The target is a hemerythrin-like domain-containing protein from Betaproteobacteria.

Target sequence: MNTVEWSESLLLDFPPMDEVHHTFVDLLALAQTAPDETLPQAWSAVIDHTVRHFGSEDEWMKRTRFAAADNHIMQHKVVLNVMREGLALARAGNMAAVREMAGELAAWFAKHTQTLDAALALHMRSVQSEVPVRRTHRTSAHPASAP

Starting minibinder sequence: SERERAAERAVFRYRLRKLFARMQWEENQNGGTFEPDGRRLDAAEFERYLAELKAENEREVERELAQ

Structure prediction before any mutation:
Amino acid sequence: MNTVEWSESLLLDFPPMDEVHHTFVDLLALAQTAPDETLPQAWSAVIDHTVRHFGSEDEWMKRTRFAAADNHIMQHKVVLNVMREGLALARAGNMAAVREMAGELAAWFAKHTQTLDAALALHMRSVQSEVPVRRTHRTSAHPASAP
Amino acid sequence: SERERAAERAVFRYRLRKLFARMQWEENQNGGTFEPDGRRLDAAEFERYLAELKAENEREVERELAQ
Repeated sequence: MNTVEWSESLLLDFPPMDEVHHTFVDLLALAQTAPDETLPQAWSAVIDHTVRHFGSEDEWMKRTRFAAADNHIMQHKVVLNVMREGLALARAGNMAAVREMAGELAAWFAKHTQTLDAALALHMRSVQSEVPVRRTHRTSAHPASAP
Repeated sequence: SERERAAERAVFRYRLRKLFARMQWEENQNGGTFEPDGRRLDAAEFERYLAELKAENEREVERELAQ
């Protein structure tokens, strides 16, 4: 089985993505070592995080009009669907199916981060560096910016 | 049953491996991804890999159901 462990070699130099990737790896590793009686719950936790993880990345791609967004978002949908199939199998008593999914997902994640996510991270860093020039000075016309 | 669950697991494993392999293959072919100095499978190599996955799955399912 392909095991997963966080390492700095997974960093893509975009902290919002690196943070969700770190949590994903930690949750997946916990699921890979979970006993049968707690495996469905551990897998559900990976799914819940992955919904938020992929949702954030999909939002970034759409908002910034990332050119390679469509294929990337499609892969996210496909992966989530098969993760949910694994959960259903575990709830029906087939824990080995989820263990197969956890191993395959770990291998996929390693490749996905080095390819699609690396491209997205580079894109997001370049979009951030294009912050509008602030020669507007903050005019005092703005009331307190509290709200 | 245990035998049916084992066969179901084997089919699920095959679907996962095929699915992820296809996604990786298409990713490498379509561009737009960062891939430093890696080698890609050509089409014949990828078709061979898929054929081996299918044959492995067929043998595994037969073993799980042959009781």

All structures and binding effects here are model predictions, and experiments might show something different.

The first trial makes two replacements in the binder, E27->F and A66->R. E27, on the first helix, hydrogen-bonds to the target's T115 and lies against its L116, while A66, on the second helix, has no lasting contact. The pair is flagged as probably far looser than the parent, here the starting design. No reliable pose emerges. Phenylalanine cannot make the glutamate's hydrogen bond, which may matter, though A66->R could share the blame.

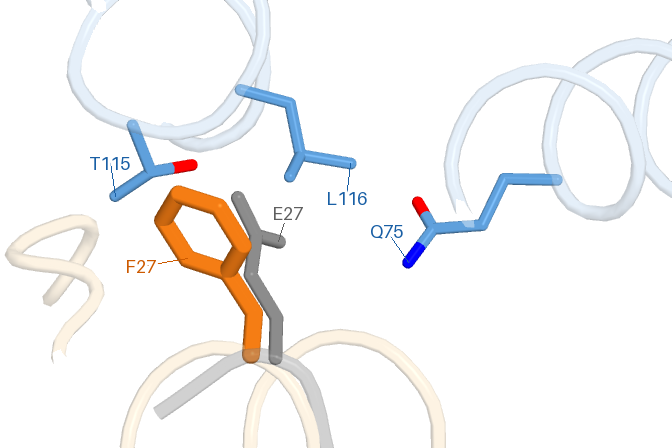
E27->F, laid onto the parent's pose near the target's Q75, T115 and L116, with the old side chain gray, the new one orange and target residues blue. In every panel, a dashed line is a polar contact in that particular model; the description keeps to bonds found in a majority of the models.

Consider next L19->Y with M23->I, both on the first helix. L19 rests on the target's V78 and V82, and M23 on its Q75 and V78. Predicted binding worsens greatly, and the binder finds no dependable position. A tyrosine may be too bulky and polar for the valine patch, or a β-branched isoleucine may lack methionine's reach.

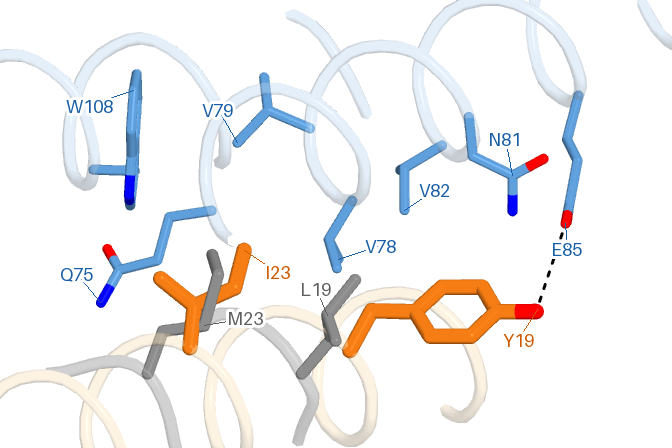
L19->Y and M23->I near the target's Q75, V78 and V82.

The third trial combines Q24->R, where the glutamine grazes the target's K111, with E27->Q, at the glutamate bonded to the target's T115. If these are engineered into the binder, the target is expected to find it a much looser partner. The modelled complex is uncertain. Both replacements make the binder more positive near K111, so repulsion is a plausible cause.

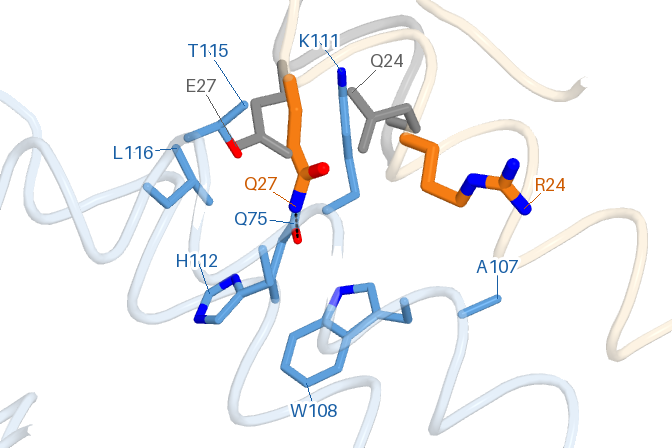
Q24->R and E27->Q near the target's Q75, K111 and T115.

Q24->R returns alongside E8->K and M23->K. In the parent, E8 touches the target's L89 and hydrogen-bonds to its N94, M23 covers its Q75 and V78, and Q24 just reaches its K111. If all three were made, binding would probably be severely compromised. Again no pose can be trusted. Lysine at 23 would bring a charge onto a partly nonpolar surface, and lysine at 8 cannot accept a hydrogen bond as glutamate does.

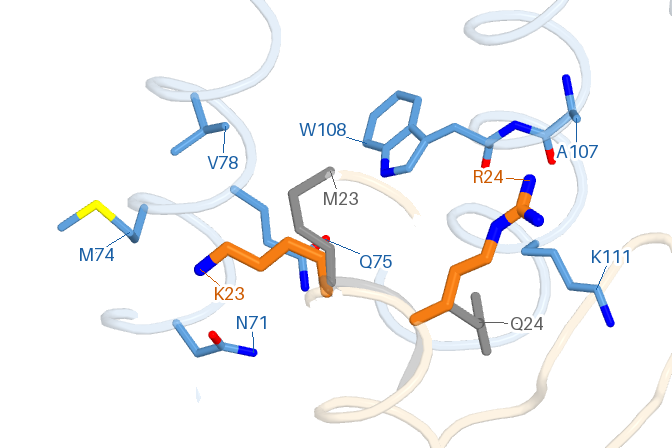
M23->K and Q24->R, laid onto the parent's pose near the target's Q75, V78 and K111.

The next replacements are R5->L and L19->I. R5 lies against the target's loop residue N94, with a backbone hydrogen bond, and L19 sits on the target's V78 and V82. Looking at this pair, the predicted verdict is favorable, and it becomes the parent. L5 keeps both interactions with N94, so arginine's charge seems unnecessary there. I19 only brushes the valines, while the binder's F20 gains the target's V79 and E27 eases away from the target's T115. The helix may be seated a little differently, but the contacts do not clearly explain the gain.

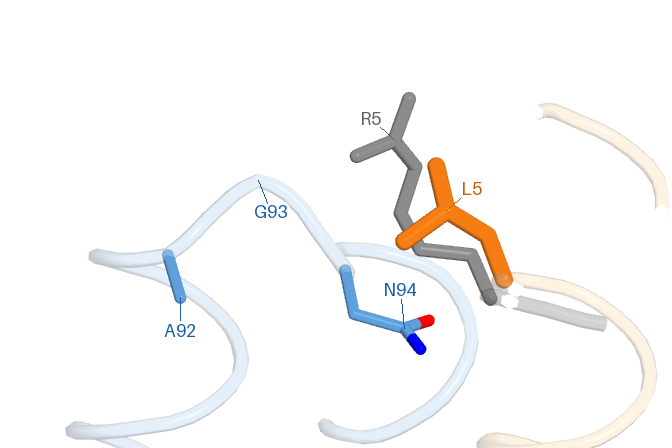
R5->L beside the target's A92, G93 and N94.

The following trial brings together E8->D, R15->W, F20->D and the loop replacement E35->K. E8 meets the target's L89 and N94, R15 forms a salt bridge with its E85, and F20 nestles among its V79, M101, E104 and W108; E35 has no stable partner. The computed effect on binding is strongly detrimental, leaving no credible pose. F20->D is a natural suspect, since it trades a ring in a largely hydrophobic site for an acid beside the target's E104, but the salt bridge is sacrificed too.

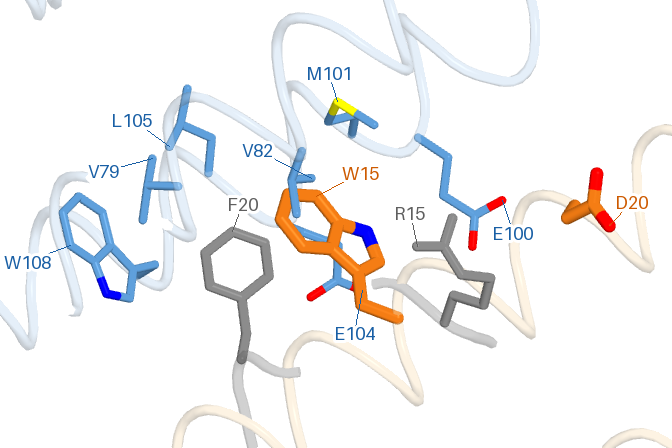
R15->W and F20->D near the target's V79, V82, M101, E104 and W108.

Two conservative replacements follow, I19->V and M23->L. I19 skims the target's V78 and V82, and M23 spans its Q75, V78 and V79. This variant is flagged as probably looser than the parent. V19 remains in marginal contact. L23 adds a backbone hydrogen bond to Q75 but gives up V79, and the binder's L5 no longer rests against the target's N94. Shorter side chains seem to fill this surface less well.

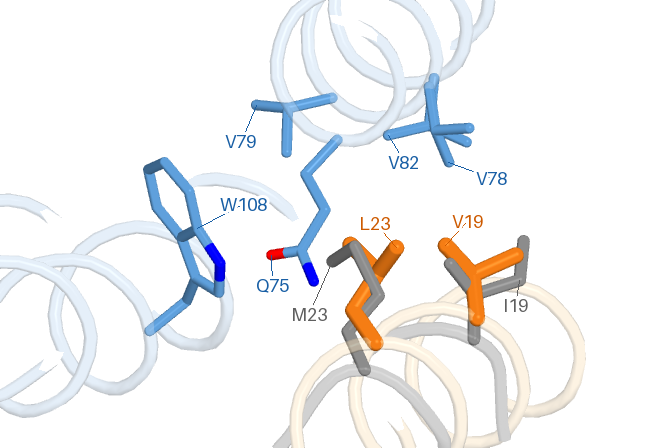
I19->V and M23->L near the target's Q75, V78, V79 and V82.

Consider now M23->F with G32->Y. The methionine lies over the target's Q75, V78 and V79, whereas the loop glycine has no persistent contact. The pair is predicted to improve binding, and both are carried forward. F23 keeps Q75 and V78 and exchanges V79 for the target's M74 and W108, while the binder's I19 settles onto V78. A broad ring plausibly suits this nonpolar and aromatic patch. Y32 has no steady partner in this model, although it could help by shaping the loop.

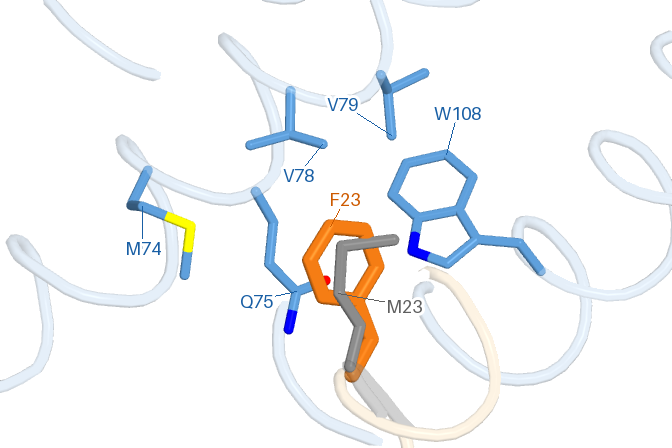
M23->F among the target's M74, Q75, V78, V79 and W108.

Next come F20->R and E26->L. F20 occupies the site formed by the target's V79, M101, E104 and W108, and E26 lightly meets its N71. With these replacements, the target is expected to find the binder a far looser partner. Its placement becomes unreliable. Arginine might in principle pair with E104, but variants with either charge at position 20 fare badly, suggesting that the site needs a hydrophobic occupant.

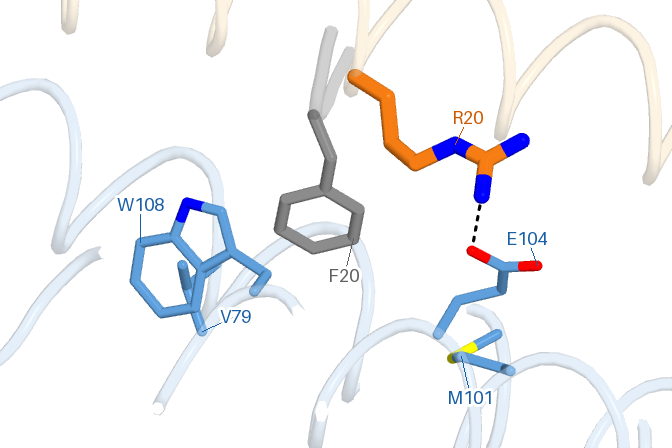
F20->R near the target's V79, M101, E104 and W108.

Another trial pairs L16->V with E26->M. L16 contacts the target's V82, M101 and E104, and E26 sits at the fringe of its N71. If both were made, binding would probably be about the same, so the parent stays. V16 loses V82, but the binder's F12 takes up that contact and F20 reaches the target's L105. M26 still only grazes N71. Neighboring rings apparently compensate for the smaller side chain.

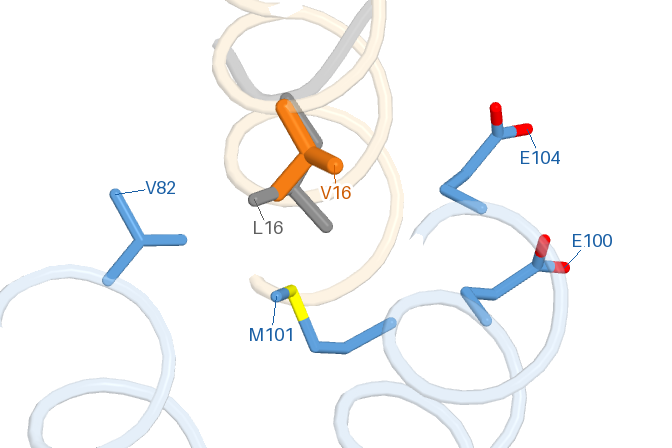
L16->V near the target's V82, E100, M101 and E104.

R9->K and F23->H are then tried together. R9 runs along the target's A96 and A97 and forms a salt bridge with its E100; F23 covers its M74, Q75, V78 and W108. The predicted verdict on this pair is strongly unfavorable, with no well-defined complex. Lysine keeps the charge and histidine keeps a ring, yet the first lacks arginine's broad guanidinium group and the second is smaller and more polar than phenylalanine. Either difference could be responsible.

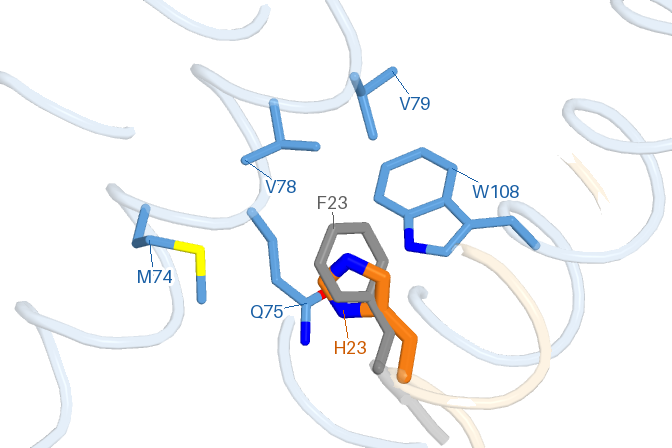
F23->H, laid onto the parent's pose near the target's M74, Q75, V78 and W108.

The next set is R15->K, Q24->D and E26->M. R15 pairs with the target's E85, while Q24 and E26 have only glancing contact with its K111 and N71, respectively. The modelled effect on binding is favorable, and all three enter the parent. K15 keeps the salt bridge and lies closer along E85, D24 forms a new one with K111, and M26 rests on the target's M74. The binder's L16 also picks up the target's E100. An acid facing K111 is an appealing explanation, consistent with the poor showing of variants with arginine at 24, but no trial isolates it.

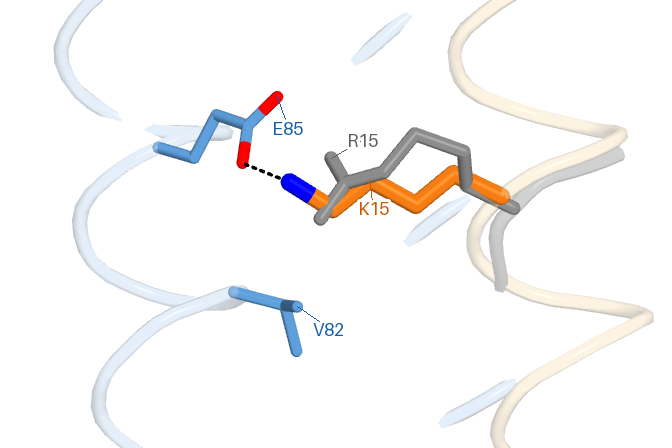
R15->K beside the target's V82 and E85.

R9->M is then combined with Y32->N and F34->Q in the loop. R9 lies along the target's A96 and A97 and pairs with its E100. By now Y32 touches the target's T115, and F34 its K111 and T115. The combination is flagged as probably much looser than the parent. No convincing pose remains. Losing a salt bridge near one end of the interface and aromatic cover at the other may leave too little to hold the helix.

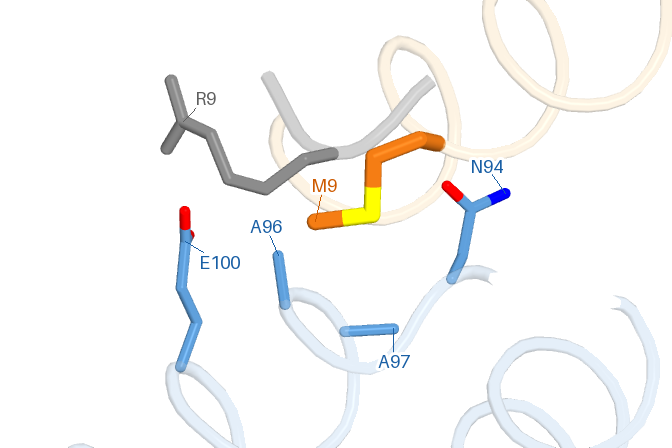
R9->M near the target's N94, A96, A97 and E100.

Consider L5->S, R9->N, F12->W and L16->K, all along one helical face. L5 holds the target's N94 and R9 its A96, A97 and E100. F12 sits among the target's E85, G86, L89, A97 and M101, and L16 among its V82, E100, M101 and E104. Predicted binding worsens sharply. W12 occupies much the same site, and K16 even forms salt bridges with E100 and E104. However, S5 loses contact, N9 has only a hydrogen bond to N94, E8 loses its own bond to N94, and F20 leaves the target's V79. The new charge pairs apparently cannot make up for these losses.

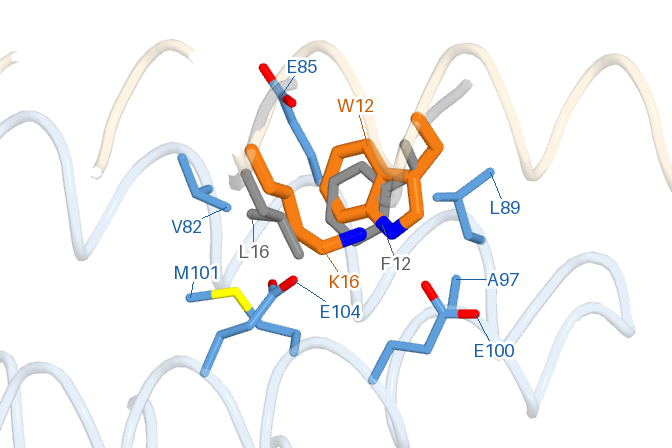
F12->W and L16->K near the target's V82, L89, E100, M101 and E104.

F12->W appears again with L16->V, E27->K and F34->K. F12 and L16 cover the target's surface around G86, V82 and M101, E27 now hydrogen-bonds to its Q75 and touches its L116, and F34 leans on its K111 and T115. The target is expected to find this binder a much looser partner. The model cannot place it with any assurance. Since L16->V was tolerated earlier, suspicion falls more on the larger ring and on the added lysines near K111.

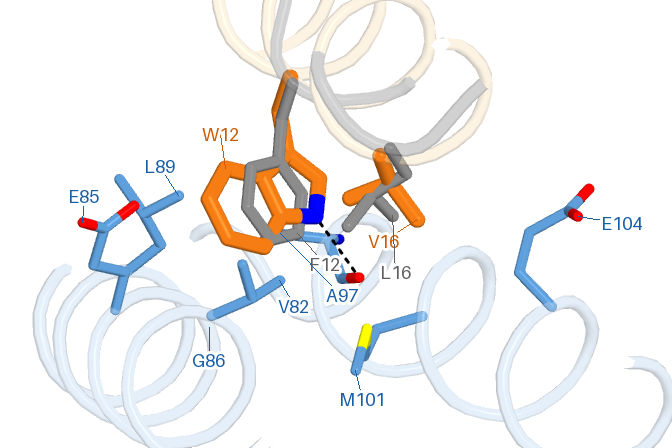
F12->W and L16->V near the target's V82, G86, L89 and M101.

Then come K15->Y and Y32->S, at the lysine paired with the target's E85 and the tyrosine resting on its T115. If both were made, binding would probably be badly compromised. Y15 offers E85 only a hydrogen bond, and S32 has no lasting contact. The binder's R17 gains a salt bridge with the target's E104, but L5 and E8 come away from the target's N94 and L89, respectively. Weaker anchoring may let the helix shift.

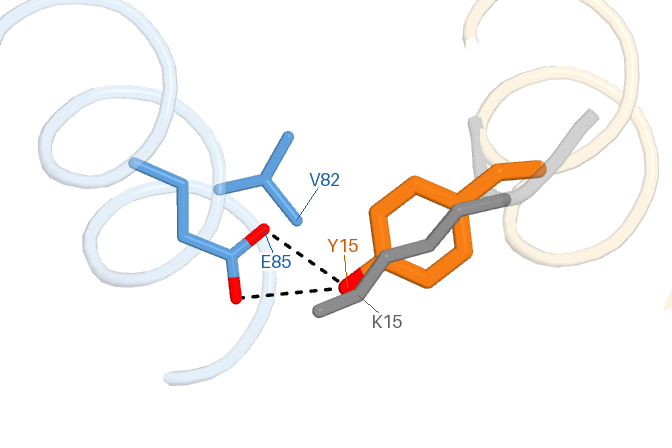
K15->Y beside the target's V82 and E85.

Another trial restores three starting residues through L5->R, I19->L and M26->E, and adds R22->E. L5 contacts the target's N94, I19 its V78 and M26 its M74, while R22 has no regular partner. Here the predicted verdict is strongly unfavorable. R5 still holds N94, L19 touches the target's V78 and V82, E26 turns to its N71, and Y32 gains its L116 and A119. E22 remains free. Meanwhile L16 loses the target's E100 and F20 its M101. Poorer central packing may contribute, but the contacts hardly account for so large a drop.

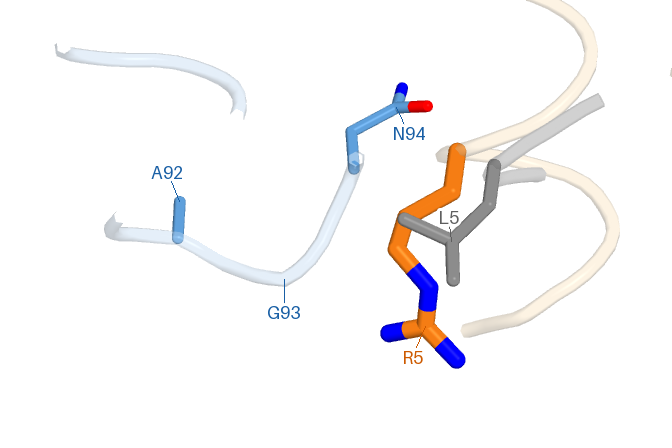
L5->R beside the target's A92, G93 and N94.

The replacements E4->A on the first helix, D37->F and D42->T in the loop, and N57->H on the second helix all concern residues with no sustained target contact. Their computed effect on binding is favorable, and they are kept. None of the new side chains engages the target either, but the binder's F34 gains the target's Q114, and E35 forms a backbone hydrogen bond with its K111. The benefit is presumably indirect, perhaps through a better-positioned loop or reduced negative charge.

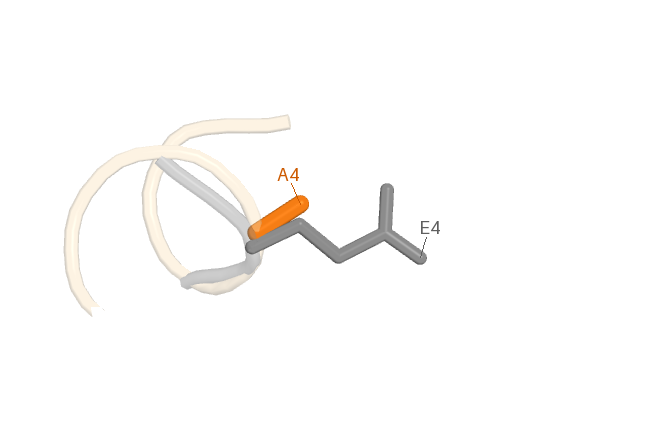
E4->A, with no target residue close enough to be drawn.

This last variant is the best overall and is predicted to bind far better than the start, with a confidently modelled interface. It carries E4->A, R5->L, R15->K, L19->I, M23->F, Q24->D, E26->M, G32->Y, D37->F, D42->T and N57->H.

Final sequence: SERALAAERAVFRYKLRKIFARFDWMENQNGYTFEPFGRRLTAAEFERYLAELKAEHEREVERELAQ

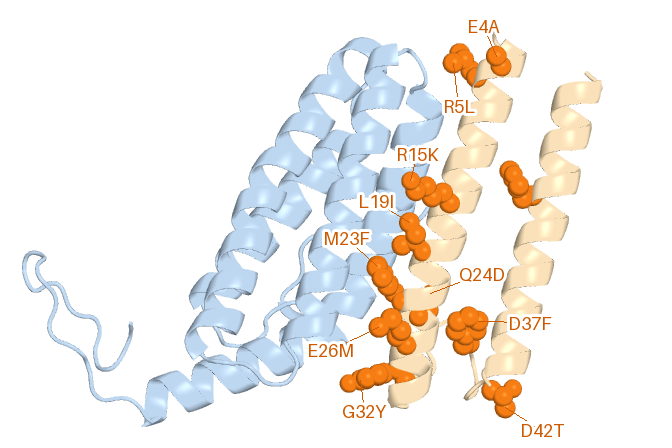
The final complex, with the target pale blue, the binder pale orange and side chains that differ from the start as orange spheres.

For this target, the predictions favor a helix with a continuous hydrophobic face. The binder's F12, L16, I19, F20, F23 and M26 cover the target from L89 and M101, across V82, V78 and W108, to M74. Phenylalanine suits positions 12, 20 and 23, and medium-sized aliphatic side chains suit 16 and 19. Around this face, the predictions favor complementary charges: R9 and R13 for the target's E100, K15 for its E85, and D24 for its K111. At one end, L5 and E8 hold the target's N94; at the other, E27 and the aromatic loop residues Y32 and F34 gather around its T115.

The predictions disfavor charged or polar side chains at 20 and 23, added positive charge near the target's K111, and loss of R9, E27, the positive charge at 15 or the loop's rings. Because every trial changes several residues at once, these preferences are inferences from combinations rather than separately established effects.